# A minibinder against the helices of FlgN

The starting design was a 91-residue minibinder that laid its second helix along the helices of FlgN, a flagellar biosynthesis protein from Gammaproteobacteria. All structures and outcomes here were computed, not measured.

Target: MMPSTATQLENVIDNGIDGASRLLACLGRERAALETQDATQLLELAGEKQACLDELEKLEAQRTDLLQQRKLGNDDAGMQRLLDGTRSAANWQRYLDLAARCQAENQTNGAIIRLRHQQISAALAVISGERQSTYGPSGDRPAAQSRALAQA

Starting design: MDDDDEVAEDVFADADDDSRSFAEALFFRIRYNSRFRDRLTLLEITILPLFDALKSGHDPDVKDEIAEIIKELIRELDDVVRRFVRYLRED

Structure prediction before any mutation:
């Protein structure tokens, strides 16, 4: 027996909350691993993040299919129509809040790795003897850096 | 023009599609950013041990091989960083 549209929507949203919560935890672990420079953990987390995102992608496709079955747009108005008469509206908002929190953590992790990259580039410049070793869009920076390494 | 501009154009054009939900756009962005971070991490953890080996007392032929590997990885790292910086400016 096929579950009702309301039951299918409830399951998709509940699984979405679980999936977004797992992604958020994974991003938090990534942040900690970035701060402690734990390479083994970072490599392990790479797979875990992609698995979480694969599941969330599948759930988003299921949600979109429910909207299409009702001839509703994939937007705020369509979701409000799909949620009408259900008990899922609060959980939908929790899901959206979790997704936004995931993006905020993602942005923080991006900032941390950008800073770490700058530190690695500076360390390379010191060892190569290249003053003001800067990375830039041009290729002359890598060529100058490589020449300095050959001198070492 | 280099391929950095073309890649960003493809991904961001789809991310702004009116058929995508708020959550879809966020998770797509997180996946894209995460792949860049993961690639940077891989390159950096590969370079650091080689960099330490270069400072060690290996014979000159071994040092030359290590230096060539490091130069190749630095070129890859620079390419990844350029793509990531361009993506952030459009984010």
């Amino acid at each position: 027996m096929m579950p009702s549209t309301a039951t299918q929507l409830e399951n998709v949203i509940d699984n979405g909350i679980d999936g977004a919560s797992r992604l958020l935890a994974c991003l938090g672990r990534e942040r900690a691993a970035l701060e402690t420079q734990d390479a083994t953990q970072l490599l392990e987390l790479a797979g875990e993040k992609q698995a979480c995102l694969d599941e969330l992608e599948k759930l988003e496709a299921q949600r979109t299919d429910l909207l299409q079955q009702r001839k509703l747009g994939n937007d705020d108005a369509g979701m409000q129509r799909l949620l009408d008469g259900t008990r899922s509206a609060a959980n939908w908002q929790r899901y959206l809040d979790l997704a936004a929190r995931c993006q905020a953590e993602n942005q923080t992790n991006g900032a941390i790795i950008r800073l770490r990259h700058q530190q690695i580039s500076a360390a390379l410049a010191v060892i190569s003897g290249e003053r003001q070793s800067t990375y830039g869009p041009s290729g002359d920076r890598p060529a100058a850096q490589s020449r300095a390494l050959a001198q070492a | 023009m280099d391929d950095d501009d073309e890649v960003a154009e493809d991904v961001f054009a789809d991310a702004d599609d009116d058929s995508r939900s708020f959550a879809e756009a966020l998770f797509f962005r997180i996946r894209y950013n995460s792949r860049f971070r993961d690639r940077l991490t891989l390159l950096e953890i590969t370079i650091l041990p080689l960099f330490d080996a270069l400072k060690s007392g290996h014979d000159p032929d071994v040092k030359d091989e290590i230096a060539e590997i490091i130069k190749e990885l630095i070129r890859e790292l620079d390419d990844v960083v350029r793509r990531f910086v361009r993506y952030l400016r459009e984010d």

Near one end of that helix, binder Phe27 sat among the target's Leu23, Leu53, Leu56, Tyr95 and Ala99. The middle was more polar, with binder Arg31 and Asp38 forming salt bridges. Farther along, the second and third helices met the target between Ile113 and Ile127. Each trial edited the template, meaning the best design up to that point.

## The second helix and the flanks

Trial 1 was L26I, at a binder leucine resting against the target's Ala99, Ala100 and Gln103. Due to this edit, the predicted interaction was reinforced, and it entered the template. Isoleucine kept Ala99 and Gln103 but gave up Ala100. Its branched shape may have suited this shallow surface, though the contacts alone did not explain the gain.

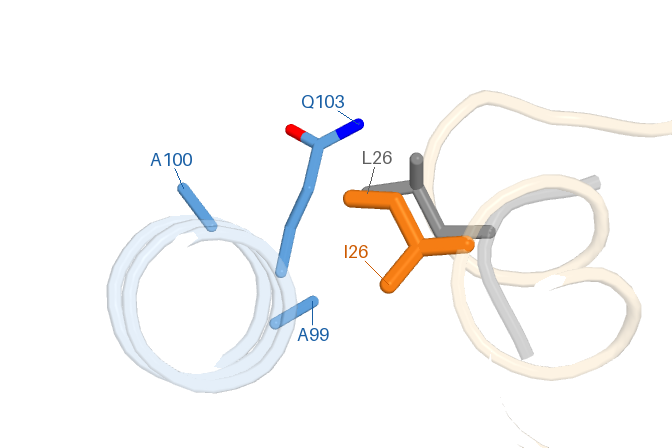
L26I beside target Ala99, Ala100 and Gln103, with the old side chain gray, the new one orange and target residues blue. Only one of the repeated predictions is pictured each time, with dashes for its possible hydrogen bonds; some don't hold up in repeat predictions, and the text doesn't count them.

Trial 2 was R37Q+L40M+P60E. Binder Arg37 had bridged to target Glu30, hydrogen-bonded to Asn106 and touched Asn109 and Ile113, while lying near the like-charged Lys49. Leu40 had touched Ile113, and Pro60 had no stable partner. Given these edits, the variant was expected to surpass the template by a wide margin, and all three were kept. Gln37 and Met40 both met target Ile113, and binder Glu60 formed a salt bridge with Arg131. Relief of repulsion near Lys49 may have helped, but no edit could be credited alone.

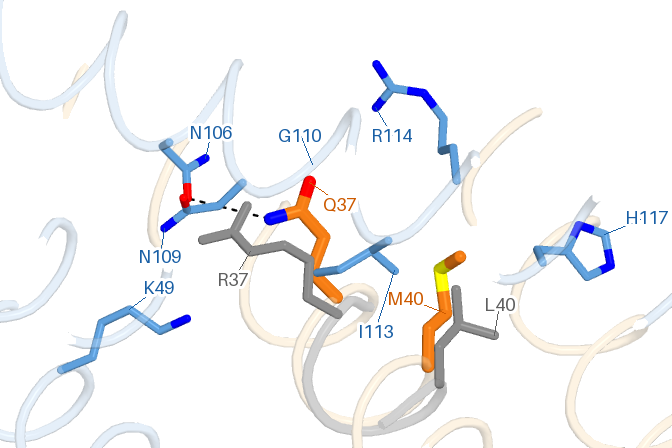
R37Q and L40M near target Lys49, Asn106, Ile113 and His117.

Trial 3, K63R, changed a third-helix lysine that grazed target Arg131. Predicted affinity held, and the template stayed. The arginine found no lasting partner, and binder Glu60 lost its bridge to Arg131, suggesting that this bridge was dispensable.

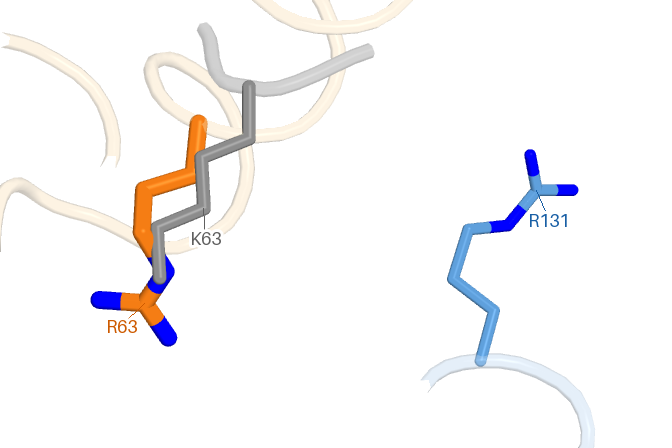
K63R near target Arg131.

Trial 4, R20K, changed a loop arginine that brushed target Asn74. When it was introduced, modelled binding was essentially unchanged, and it was not adopted. Lysine made no persistent contact, so this position probably contributed little.

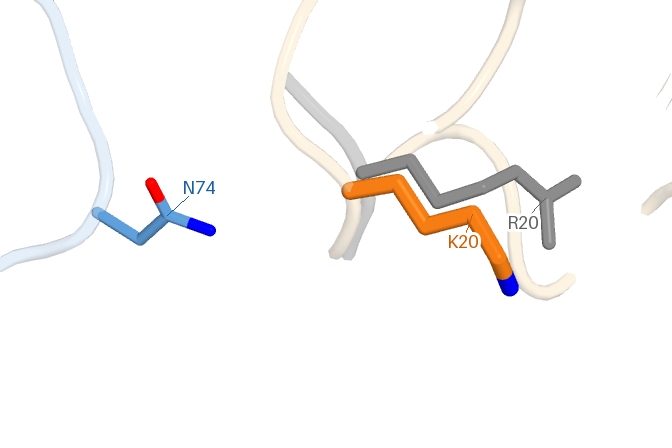
R20K near target Asn74.

## Around the target's Arg116 and Ile120

Trial 5 was E44I. Binder Glu44 had lain against the target's Ile113, Arg116 and Ile120 and hydrogen-bonded to the backbone of His117. Swapping in isoleucine left an equally good predicted binder, and Glu44 stayed. Isoleucine retained only Arg116 and Ile120, while binder Ile45 picked up target Leu43; nonpolar packing perhaps offset the lost hydrogen bond.

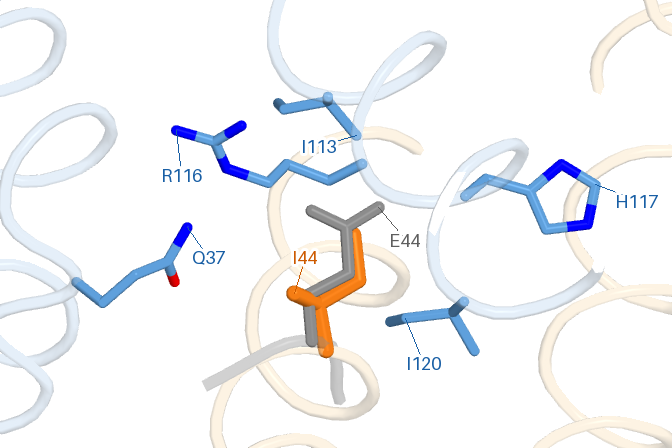
E44I among target Ile113, Arg116, His117 and Ile120.

Trial 6, L48F, enlarged a binder leucine that touched target Ile120. The computed interaction was undisturbed, and the template was retained. The ring also reached the target's Gln37 and Arg116, but contact with these polar side chains apparently added little.

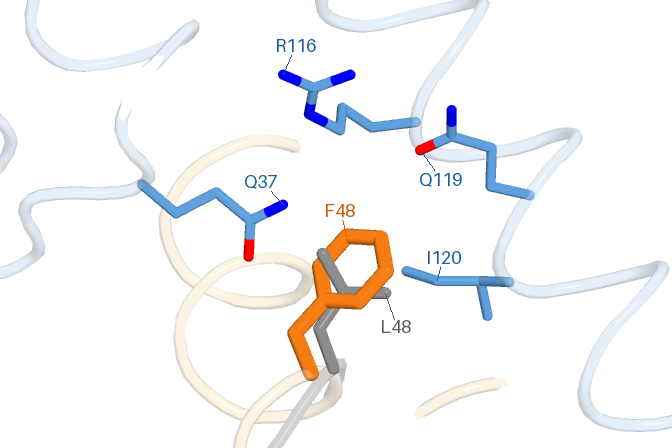
L48F beside target Gln37, Arg116 and Ile120.

Trial 7, E44A, returned to the glutamate spanning target Ile113 to Ile120. Given this edit, the variant was expected to fall short of the template, and it was dropped. Alanine only skimmed Arg116 and Ile120, and was probably too small to replace either the packing or the hydrogen bond.

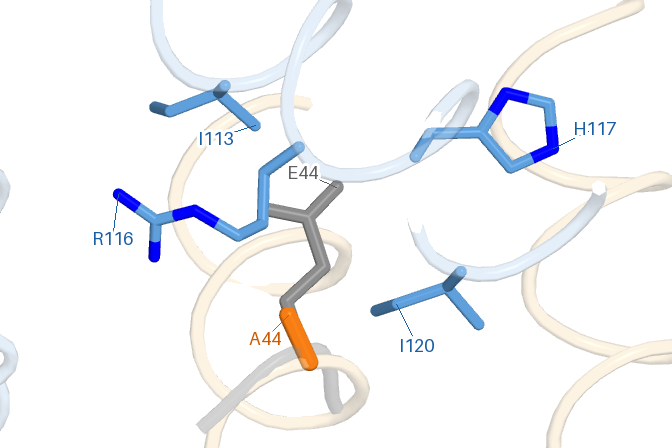
E44A facing target Ile113, Arg116, His117 and Ile120.

## Both ends of the second helix

Trial 8 was E24Q+I47R+F51M. Binder Glu24 had bridged to target Arg63 and hydrogen-bonded to Asn74, despite lying against the like-charged Glu60. Ile47 had touched target Ile120, and Phe51 had covered Ala123, Leu124 and Ile127. As a result of these edits, predicted affinity fell sharply, and they were discarded. The binder could not be placed reliably. Losing a salt bridge, putting charge on a hydrophobic patch and removing a ring were all plausible causes.

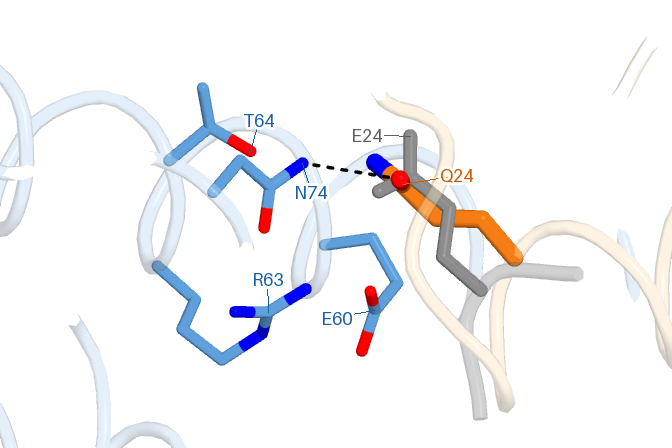
E24Q near target Glu60, Arg63, Thr64 and Asn74.

Trial 9 was F27L+E44V+I70V. Binder Phe27 had filled its pocket, by then including target Cys102; Glu44 had touched Ile113, Arg116, His117 and Ile120; and Ile70 had grazed Leu124. When these edits were introduced, modelled binding weakened, and none was kept. Leu27 reached only the target's Leu56 and Glu60, Val44 kept Arg116 and Ile120, and Val70 still grazed Leu124. The underfilled pocket was a likely contributor, though it was not tested alone.

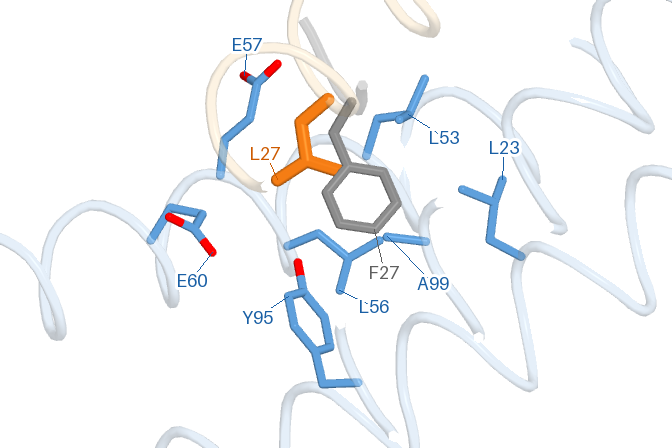
F27L among target Leu23, Leu53, Leu56, Glu60, Tyr95 and Ala99.

Trial 10 was F22W+F27P+D78H. Binder Phe22 had covered the target's Leu96 and Ala100, Phe27 had occupied its pocket, and Asp78 had hydrogen-bonded to His117. Swapping these in left a far weaker predicted binder, which was set aside. No dependable binding arrangement emerged. Proline could both empty the pocket and distort the helix, but the other edits may have shared the blame.

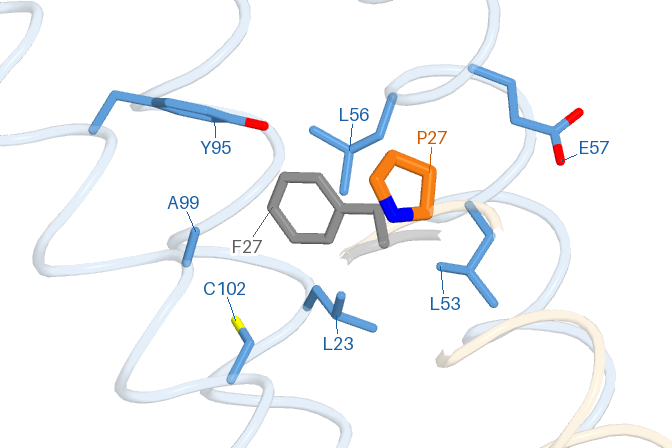
F27P among target Leu23, Leu53, Leu56, Tyr95, Ala99 and Cys102.

## The middle of the interface and the third helix

Trial 11, E44L, again replaced the glutamate bonded to the backbone of target His117. Due to this edit, the predicted interaction was undermined, and Glu44 remained. Leucine still touched Ile113, Arg116 and Ile120 but lacked the hydrogen bond. So had the tolerated isoleucine, so side-chain shape may have mattered; the contacts did not settle it.

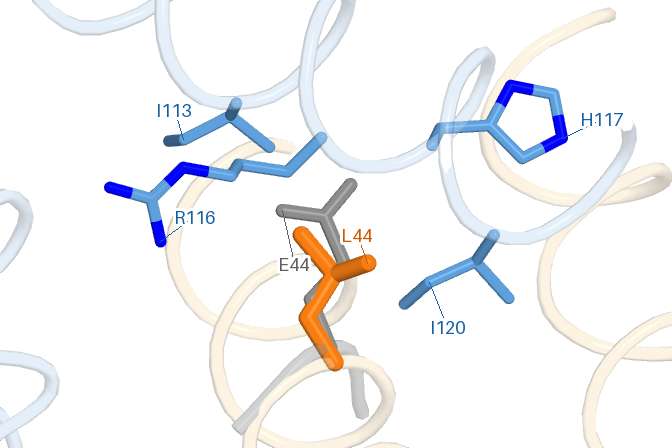
E44L among target Ile113, Arg116, His117 and Ile120.

Trial 12, D38G, removed a binder aspartate that bridged to target Lys49 and touched Ala46, close to the like-charged Glu30. The variant was expected to fall far short of the template, and it was rejected. Glycine had no stable contact, and binder Phe22, Phe27 and Glu44 each lost some packing. The missing salt bridge and a more flexible helix probably outweighed any relief near Glu30.

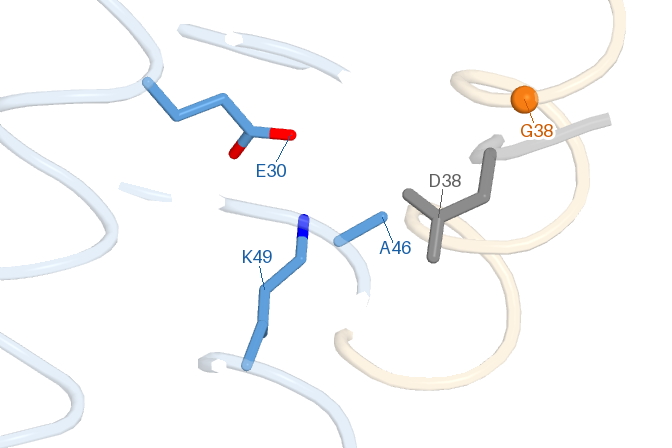
D38G near target Glu30, Ala46 and Lys49.

Trial 13, I74F, changed a third-helix isoleucine that touched the target's Ile120 and Leu124. As a result, predicted affinity increased, and Phe74 joined the template. The ring kept both partners and added His117 and Ser121, probably covering helix surface that isoleucine could not reach.

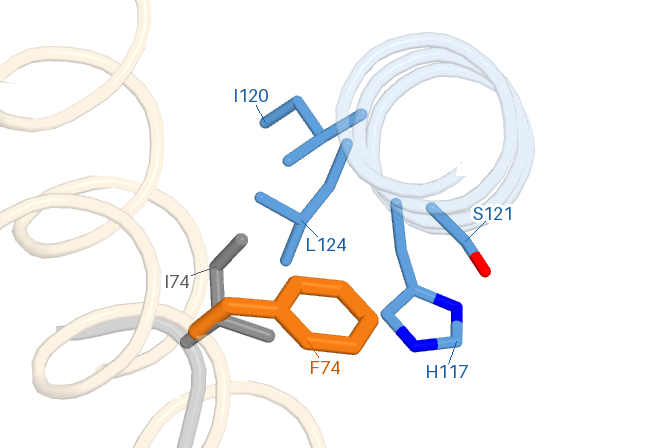
I74F against target His117, Ile120, Ser121 and Leu124.

## Along the length of the binding face

Trial 14 was A23L+D38G+R82D. Binder Ala23 had touched target Tyr95, Asp38 had paired with Lys49, and Arg82 had no regular partner. When these edits were introduced, modelled binding weakened greatly, and the template stood. Leu23 added the target's Glu60, Trp92 and Leu96, while Gly38 and Asp82 made no lasting contact. D38G had been very costly alone and could account for the loss, leaving the other edits unjudged.

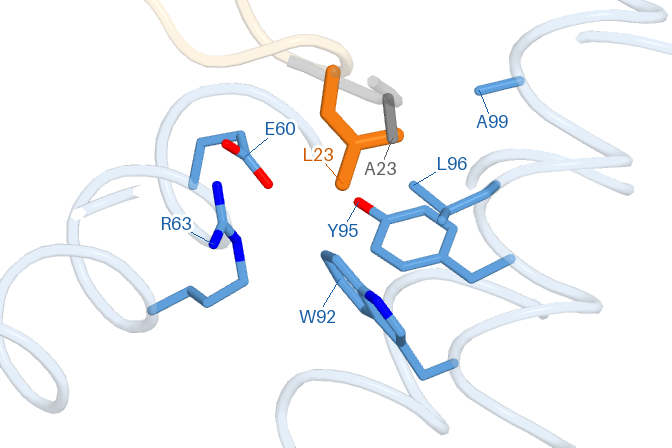
A23L near target Glu60, Trp92, Tyr95 and Leu96.

Trial 15 was M40L+I45V+I70L, at binder residues that respectively touched target Ile113, touched Ala39 and grazed Leu124. Swapping them in gave a much weaker predicted binder, and they were not retained. Each kept its partner, although binder Phe27, Ile30 and Glu44 lost contacts with Cys102, Gln103 and Ile113, respectively. The helix may have shifted, but these small changes did not explain so large a drop.

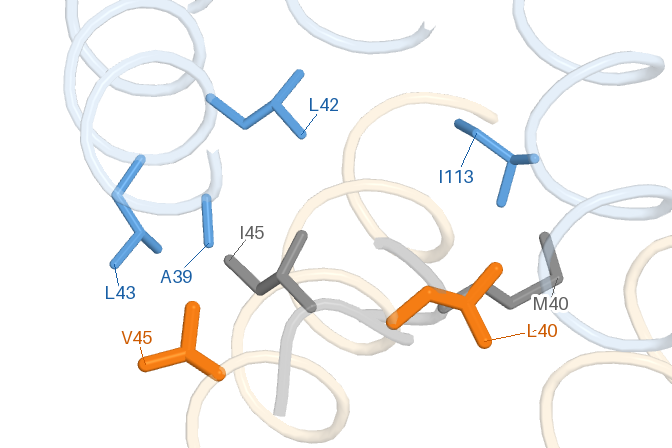
I45V and M40L near target Ala39, Leu42, Leu43 and Ile113.

Trial 16, T41I, replaced a binder threonine lying against target Leu42. The computed interaction was undisturbed, so Thr41 stayed. Isoleucine also reached the target's Leu34 and Ile113, but the extra hydrophobic contact brought no evident benefit.

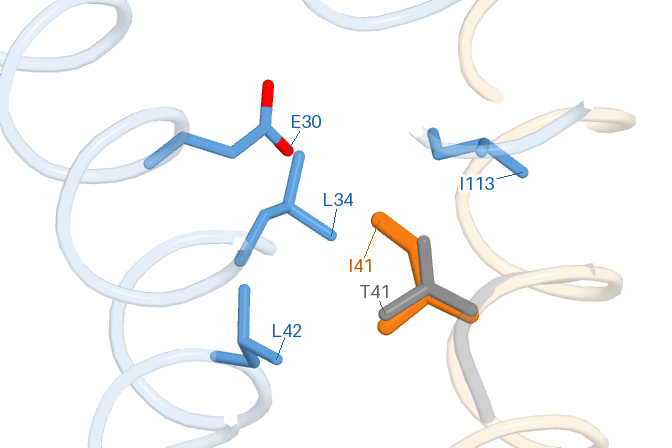
T41I among target Glu30, Leu34, Leu42 and Ile113.

## What FlgN wants from a binder

The best design came from trial 13. It carried L26I+R37Q+L40M+P60E+I74F and was predicted to bind far better than the start, with a confidently modelled interface.

Final design: MDDDDEVAEDVFADADDDSRSFAEAIFFRIRYNSRFQDRMTLLEITILPLFDALKSGHDEDVKDEIAEIIKELFRELDDVVRRFVRYLRED

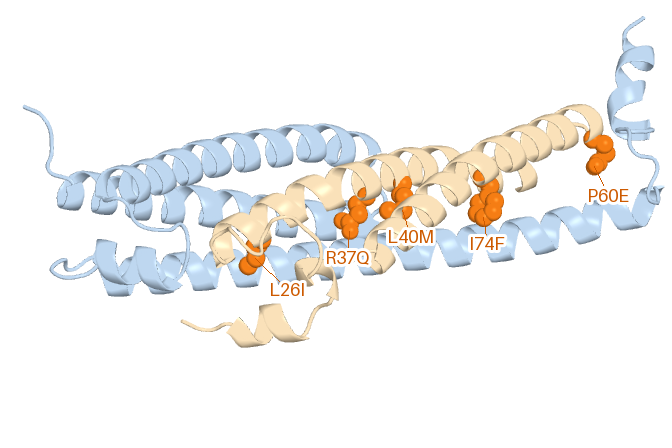
The final complex, with the target pale blue, the binder pale orange and side chains that differ from the start as orange spheres.

The predictions favored hydrophobic anchors at both ends of the interface. At one end, binder Phe27 filled the pocket around target Leu53 and Tyr95, with isoleucine preferred to leucine at binder position 26. At the other, Phe51 and Phe74 covered the target's Ile120 and Leu124. Only Phe74 was tested alone among these rings, but every variant lacking Phe27 or Phe51 fared worse.

Between the anchors, the predictions favored binder Asp38 opposite target Lys49, and glutamate or isoleucine at position 44. Binder Arg31 paired with the target's Asp54 and Glu57 but was never varied. Gln37, Met40 and Glu60 were favored as a group.

The predictions argued against glycine at binder position 38 and alanine or leucine at 44, and, less directly, against proline at 27 or charge at 47. Extra bulk at 41 or 48 added contacts without improving predicted binding.